Q: The target is an RNA binding protein, or possibly one domain of it: MDILGYVVQQRVVINLKSGTAVMGVVTAKKRTFCIVRDAEVVEPGAHPVRADGEVLIERADIDYIQLPERR

The starting binder is a nanobody: QVQLVESGGGLVQAGASLRLSCAASGSTSSGYTNYMGWYRQAPGKQRELVAAINVNNGSTNYADSVKGRFTISRDRAKNMVYLQMNSLKPEDTAVYYCNFIAVNYRGYSESWGQGTQVTVSS

Structure prediction before any mutation:
């Protein structure tokens, strides 16, 4: 099962092994990375920053992905 | 709504230690990525980062001026974050503020404590 295929076209939080969180829409998956648009990046000790353009995230750097909560 | 309560500030001599605590209370549901940290502001200066931590995985970030002297830690069960401040210097004198950021897929929220005064005399 391909976890990145599951989240394509969804707005998610991608938690990196580094402790960085990337909020955005996963628009594509590739063999070794995914592409996130409309992204905001959160790190310890830094105010959240909107990333212009696309953010590429290596599969190997991903810890876990938070999906929308049903309400 | 997250509320933050700082404690542990005070007046100490240079070279002494202090331990600051910050308790986060309120509803921060499961599924959030949470960051906590300490910032400080001396009179006439801008608020600056001291130390911060990703509560979920323990990753930290420290200002260069405090590396080796200050340590941030967390207690996930109690929603507490601590700042151990060793080898205090007069230039560490400031109001120390606790900061909380909660992140989910819809956005983030940011909360600040009211601050605790730390004064280091020479």
């Amino acid at each position: 099962m391909d976890i990145l295929g599951y989240v394509v076209q969804q707005r998610v939080v991608i938690n990196l092994k580094s402790g960085t969180a990337v909020m955005g829409v996963v628009t594509a998956k590739k063999r070794t990375f995914c592409i996130v648009r409309d992204a905001e990046v959160v790190e310890p000790g830094a105010h959240p920053v909107r990333a212009d353009g696309e953010v590429l995230i290596e599969r190997a750097d991903i810890d876990y992905i938070q999906l929308p909560e049903r309400r | 709504q997250v509320q933050l309560v700082e404690s542990g500030g005070g007046l100490v001599q240079a070279g002494a230690s202090l331990r600051l605590s910050c308790a986060a209370s309120g509803s921060t549901s499961s599924g959030y990525t949470n960051y906590m940290g300490w910032y400080r502001q001396a009179p006439g200066k801008q608020r600056e980062l001291v130390a911060a931590i990703n509560v979920n995985n323990g990753s930290t970030n420290y200002a260069d001026s405090v590396k080796g002297r200050f340590t941030i830690s967390r207690d996930r069960a109690k929603n507490m974050v601590y700042l151990q401040m060793n080898s205090l210097k007069p230039e560490d004198t400031a109001v120390y503020y606790c900061n909380f950021i909660a992140v989910n897929y819809r956005g983030y929220s940011e909360s600040w404590g009211q601050g605790t005064q730390v004064t280091v005399s020479s």

Where do they meet?

A: All the structures and binding outcomes here are computed predictions, not measurements. The site spans several target strands and their loops. The binder's CDR1 loop reaches target Asn15, Ala21, Val42 and Gln66, while CDR2 hydrogen bonds to the target backbone from Lys17 to Gly19. CDR3 covers a largely nonpolar patch around target Val13 and Met23. Framework and CDR2 residues meet the target loop at Pro44 and Gly45.

Q: Call the best design so far the template, with each round built on it and compared with it. Would Ser59Arg be expected to raise or lower binding?

A: Lower it, most likely, and by a lot. In CDR2, Ser59 hydrogen bonds to the backbone of target Ser18. With arginine, the model cannot place the binder reliably, so there are no new contacts to read. A long, charged side chain may be a poor fit beside the target loop carrying Lys17.

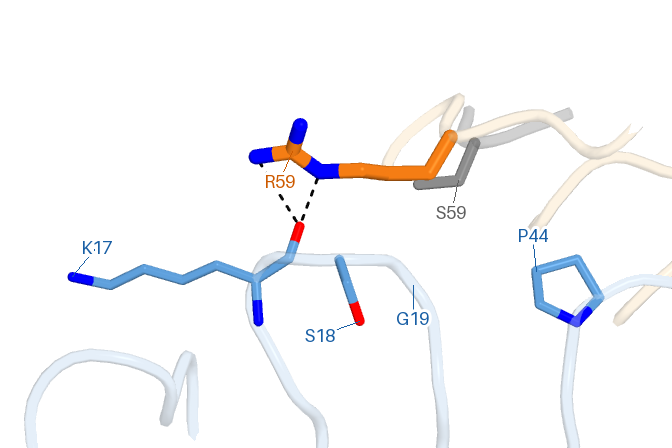
Ser59Arg near target Lys17, Ser18 and Gly19, with the old side chain gray, the new one orange and target residues blue. Throughout, dashed lines are the polar contacts of just the one model drawn; a bond that most other predictions lack is treated as absent in the text.

Q: What's the likely effect of Asn104Ser in CDR3?

A: A loss in binding is predicted. Both side chains only graze target Val13, Met23 and Gln66, so the contacts don't explain the drop. Asn104 stays.

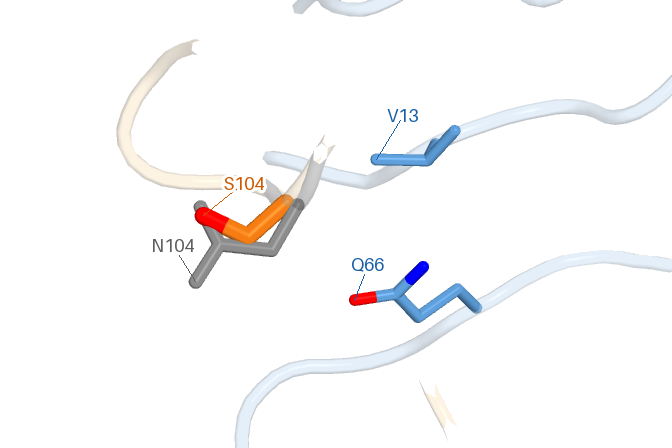
Asn104Ser beside target Val13 and Gln66.

Q: Is binding predicted to be lost with Ser30Tyr, Tyr108Leu and Glu110Tyr together?

A: Yes, predicted binding declines sharply. In the template's CDR3, Tyr108 rests against target His47 and Pro48, and Glu110 brushes that histidine. Ser30 in CDR1 has no stable contact. The variant has no trustworthy bound structure. Losing an aromatic ring against proline could matter, but the three mutations cannot be separated.

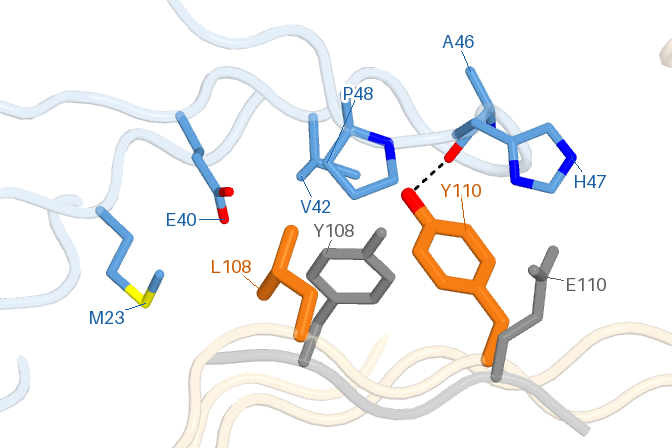
Tyr108Leu and Glu110Tyr near target His47 and Pro48.

Q: How does the Tyr105Gln variant compare with the template in computed affinity?

A: It matches the template closely in the predictions, and is not adopted. Like tyrosine, glutamine at this CDR3 position lies against target Arg11, Val12 and Pro68. Its backbone adds a hydrogen bond to that arginine, and binder Thr33 gains contact with target Ala21. The ring seems dispensable here.

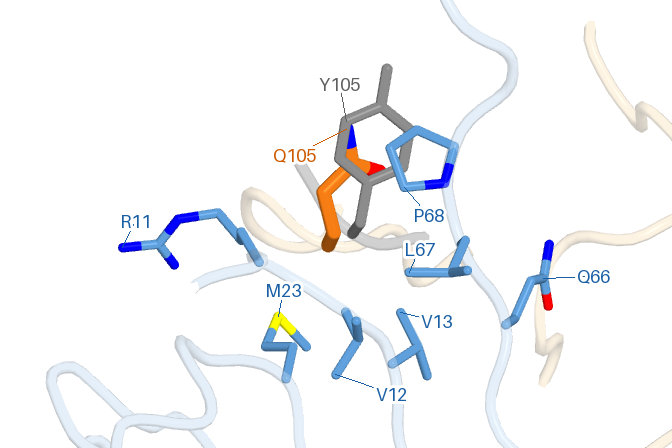
Tyr105Gln with target Arg11, Val12 and Pro68.

Q: Would Ile101Val with Tyr108His be expected to raise or lower binding?

A: Most likely lower it steeply. In the template's CDR3, Ile101 only skims target Val42, while Tyr108 meets target His47 and Pro48. No dependable placement emerges for the variant. Both replacements are smaller and may cover this surface less well, though either could be responsible.

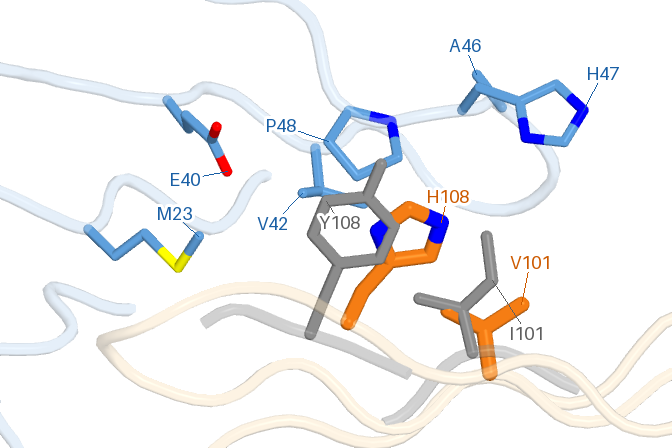
Tyr108His and Ile101Val near target Val42, His47 and Pro48.

Q: What's the likely effect of Asn57Gln with Ser59Ile in CDR2?

A: A gain in binding is predicted, and both enter the template. Asn57 hydrogen bonds to the backbone of target Lys17, whereas the longer glutamine reaches target Asp63 and the Leu16 backbone. Ile59 trades serine's hydrogen bond for packing against target Ser18 and Gly19. Elsewhere, binder Tyr32 settles against target Val13, Gln66 and Leu67, and binder Asn56 loses its bond to target Tyr64.

Neither mutation can take sole credit. Still, serine's bond looks expendable, which suggests that the earlier trouble comes from arginine itself.

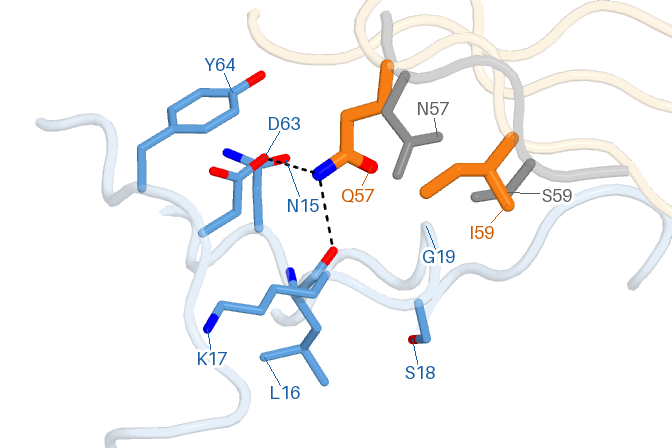
Asn57Gln and Ser59Ile with target Leu16, Lys17, Ser18, Gly19 and Asp63.

Q: Is binding predicted to be lost with Asn56Phe and Gly107Val?

A: Yes, it is expected to fall a long way. Asn56 in CDR2 has only marginal contact with target Tyr64, as Gly107 in CDR3 has with target Met23 and Glu40. The model finds no convincing complex for the variant. Either mutation could cause crowding, and valine could also restrict a loop shape that glycine allows.

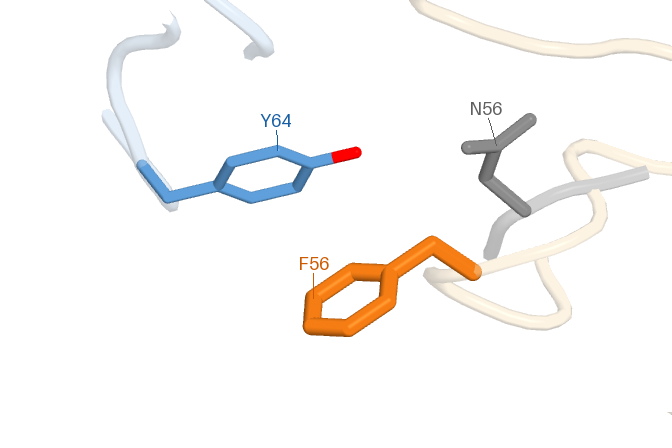
Asn56Phe beside target Tyr64.

Q: How does Arg106Lys compare with the template?

A: Its computed affinity is about the same, so Arg106 remains. Neither side chain holds a lasting contact with the target from this CDR3 position, and the positive charge is conserved.

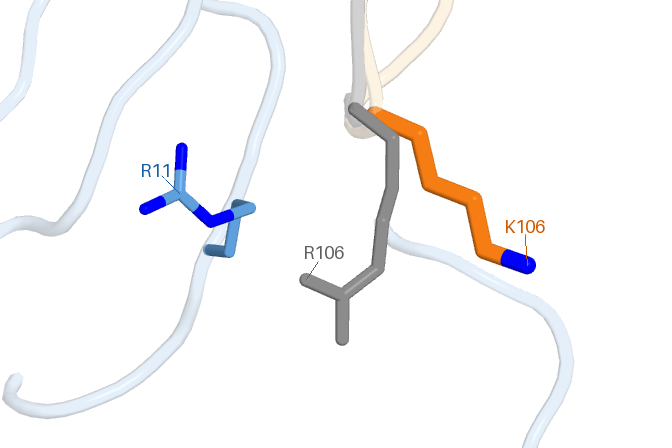
Arg106Lys with target Arg11.

Q: Would Tyr35Phe in CDR1 be expected to raise or lower binding?

A: Raise it, most likely, and Phe35 joins the template. Tyr35 hydrogen bonds to the target backbone at Gly19, Ala21 and Val42. Phenylalanine gives up those bonds but keeps the ring against target Ala21, Val42, Glu43 and Pro44. Binder Tyr108 also gains contact with target Met23.

Burying a hydroxyl means stripping away its water, and its new hydrogen bonds don't always repay that cost. That may be why a plain ring suits this mostly nonpolar spot.

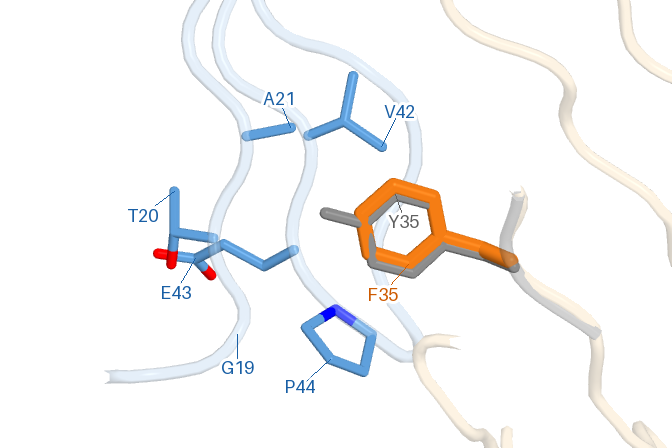
Tyr35Phe among target Gly19, Ala21, Val42, Glu43 and Pro44.

Q: What's the likely effect of a round combining Asn54Asp, Gly107Leu and Tyr108Phe?

A: A large loss is expected. In the template, Asn54 of CDR2 bonds to the backbone of target Gly19, Gly107 grazes target Met23, and Tyr108 lies across target Met23, Glu40 and Pro48. The variant's placement is too uncertain to interpret. Charged aspartate cannot donate a side-chain hydrogen bond as asparagine can, but the CDR3 mutations may matter as much.

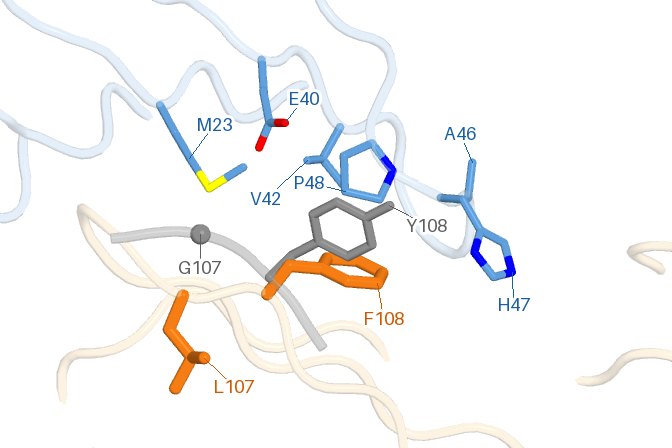
Tyr108Phe and Gly107Leu near target Met23, Glu40 and Pro48.

Q: Is binding predicted to be lost with Thr33Tyr, Tyr105Ile and Glu110Asp?

A: Yes, modelled binding declines heavily. In CDR1, Thr33 hydrogen bonds to target Asn15 and Gln66. Tyrosine instead bonds to the target's Gly19 backbone and covers its Ala21 and Val42, both of which binder Phe35 loses. The two rings may be competing for one spot.

In CDR3, Ile105 keeps target Arg11 and Pro68 but loses Val12, and binder Arg106 comes close to the like-charged Arg11. Asp110 gains a hydrogen bond to target His47, apparently too little to compensate.

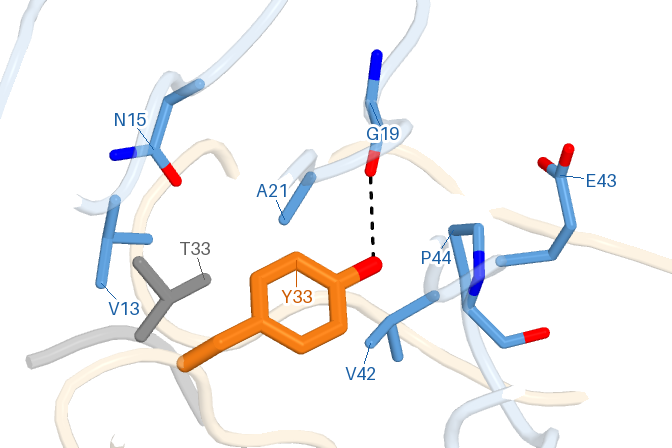
Thr33Tyr with target Asn15, Gly19, Ala21 and Val42.

Q: How does a variant with Gly31Asn, Asn34Tyr and Arg106Leu compare with the template?

A: It is predicted to outperform it, and all three mutations carry forward. The template's Gly31, in CDR1, has no persistent contact, while Asn31 hydrogen bonds to target Glu69 and, through its own backbone, to target Gln66. Binder Asn56 regains its bond to target Tyr64, although binder Tyr32 loses its packing against target Val13, Gln66 and Leu67.

Binder positions 34 and 106 make no stable contact before or after. Asn31 offers the most visible explanation, but this round doesn't isolate it.

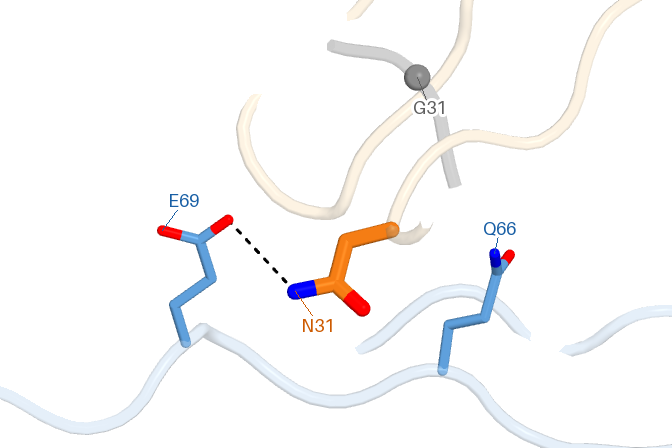
Gly31Asn with target Gln66 and Glu69, the old binder laid onto the new pose.

Q: Would Ile59Ser with Gly107Val be expected to raise or lower binding?

A: Most likely lower it greatly. Ser59 recovers its bond to the target's Ser18 backbone but gives up isoleucine's packing. Binder Gln57 switches its bond from the backbone of target Leu16 to that of Lys17, and binder Asn31 and Asn56 lose their bonds to target Glu69 and Tyr64. Val107, like glycine, only skims target Met23, so any harm from it is probably indirect.

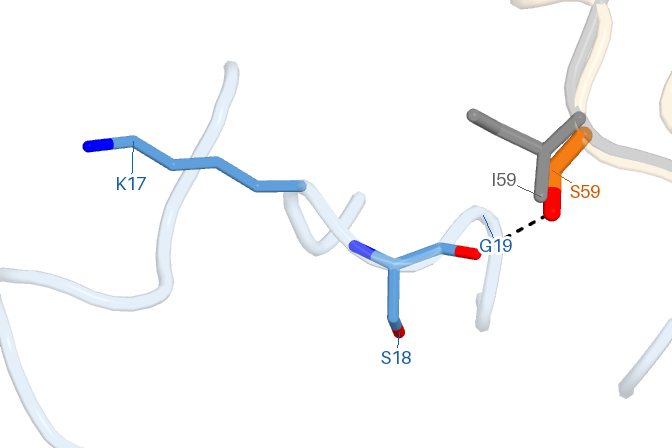
Ile59Ser beside target Lys17, Ser18 and Gly19.

Q: What's the likely effect of Val103Ile in CDR3?

A: The predicted effect is a loss in binding. Valine nestles against target Val13, Met23 and Val42, while isoleucine keeps only the methionine. Binder Tyr108 loses its own contact with that methionine, though binder Glu110 gains a bond to target His47. Even one extra carbon seems to spoil the fit.

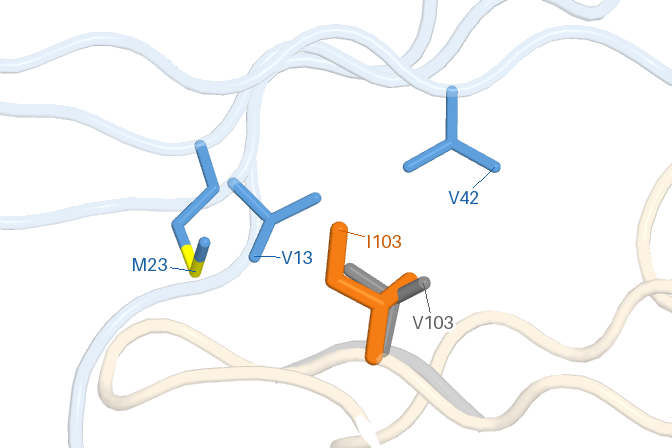
Val103Ile with target Val13, Met23 and Val42.

Q: Is binding expected to be lost with Thr33Ile, Phe35Gln and Tyr108Leu?

A: Yes, a large decline is predicted, and the binder shifts on the target. Ile33 lacks threonine's hydroxyl and loses the bonds to target Asn15 and Gln66. Gln35 leaves the ring's nonpolar patch and bonds to the target backbone at Gly45 and Ala46. Leu108 keeps tyrosine's contacts, adding target Val42 and a backbone bond to target Glu40.

Binder Asn31, Tyr32 and Tyr39 lose bonds to target Glu69, Gln66 and Gly45, respectively. New packing appears elsewhere, but seemingly cannot make up for the disruption.

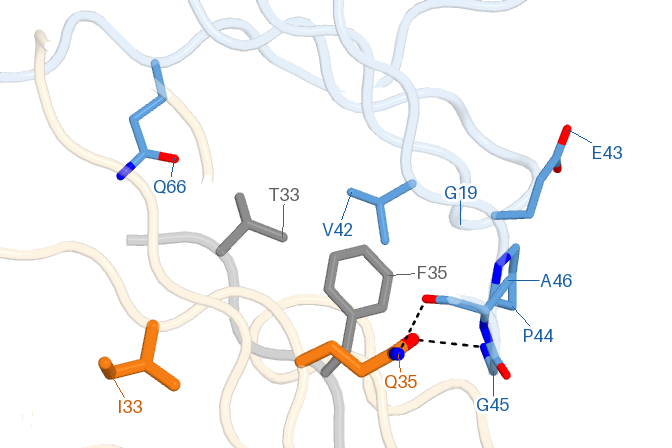
Phe35Gln and Thr33Ile with target Val42, Pro44, Gly45, Ala46 and Gln66.

Q: How does Asn54Tyr compare with the template in modelled affinity?

A: It is expected to fall far short. Asn54 bonds to the backbone of target Gly19, and the tyrosine variant yields no reliable complex. A bulky ring plausibly cannot fit where a compact amide meets the target's main chain.

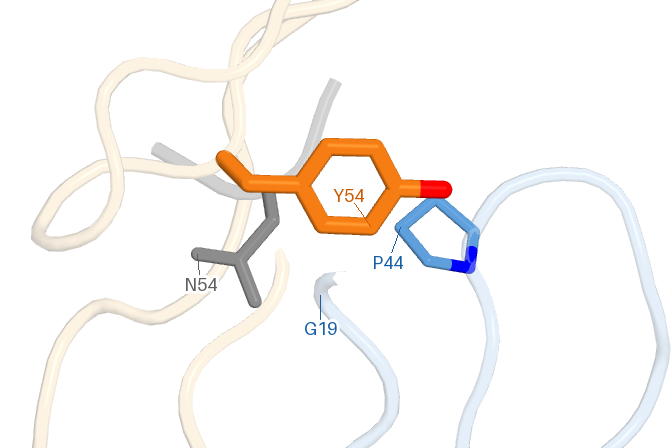
Asn54Tyr near target Gly19 and Pro44.

Q: Would Ala52Leu in CDR2 be expected to raise or lower binding?

A: Lower it, most likely, by a wide margin. Both side chains touch target Pro44. With leucine, however, binder Phe35 loses target Glu43, binder Tyr39 loses its bond to the target's Gly45 backbone, and binder Ile101 loses target Pro48. The extra bulk may prop this target loop away from the binder.

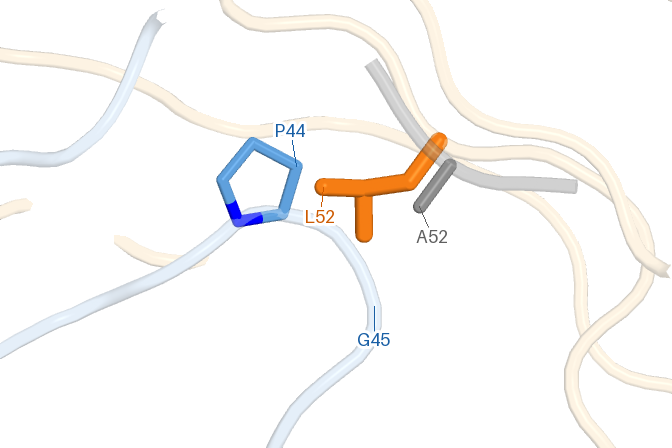
Ala52Leu beside target Pro44 and Gly45.

Q: Which design comes out best overall?

A: The one carrying Gly31Asn, Asn34Tyr, Tyr35Phe, Asn57Gln, Ser59Ile and Arg106Leu. It is predicted to bind far better than the starting design, and its interface is modelled with confidence.

Its sequence is: QVQLVESGGGLVQAGASLRLSCAASGSTSSNYTYFMGWYRQAPGKQRELVAAINVNQGITNYADSVKGRFTISRDRAKNMVYLQMNSLKPEDTAVYYCNFIAVNYLGYSESWGQGTQVTVSS

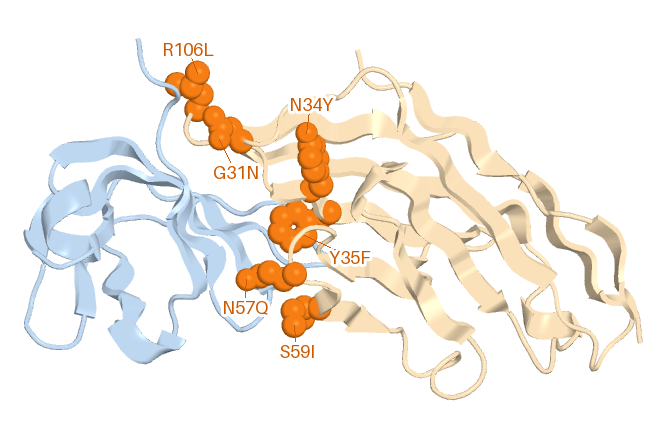
The whole final complex, with the target pale blue, the binder pale orange and side chains that differ from the start as orange spheres.

Q: What does this target want from a binder?

A: The predictions favor a closely fitted nonpolar center: a plain aromatic ring at binder position 35 against target Ala21, Val42 and Pro44, valine at 103 against target Val13, Met23 and Val42, and a small alanine at 52 beside target Pro44.

Around it, they favor neutral hydrogen-bonding side chains, with Thr33 facing target Asn15 and Gln66, and Asn54 facing the target's Gly19 backbone. Asn31 toward target Glu69, Gln57 toward target Asp63 and nonpolar Ile59 over target Ser18 are also favored, though only as parts of combinations. Binder position 105 accepts glutamine, and 106 appears tolerant.

They argue against extra bulk at binder positions 52, 54 and 103, arginine at 59 and serine at 104. The binder's Thr33, Gly107 and Tyr108 are safest kept, since every variant replacing them has much weaker predicted binding, although always alongside other mutations.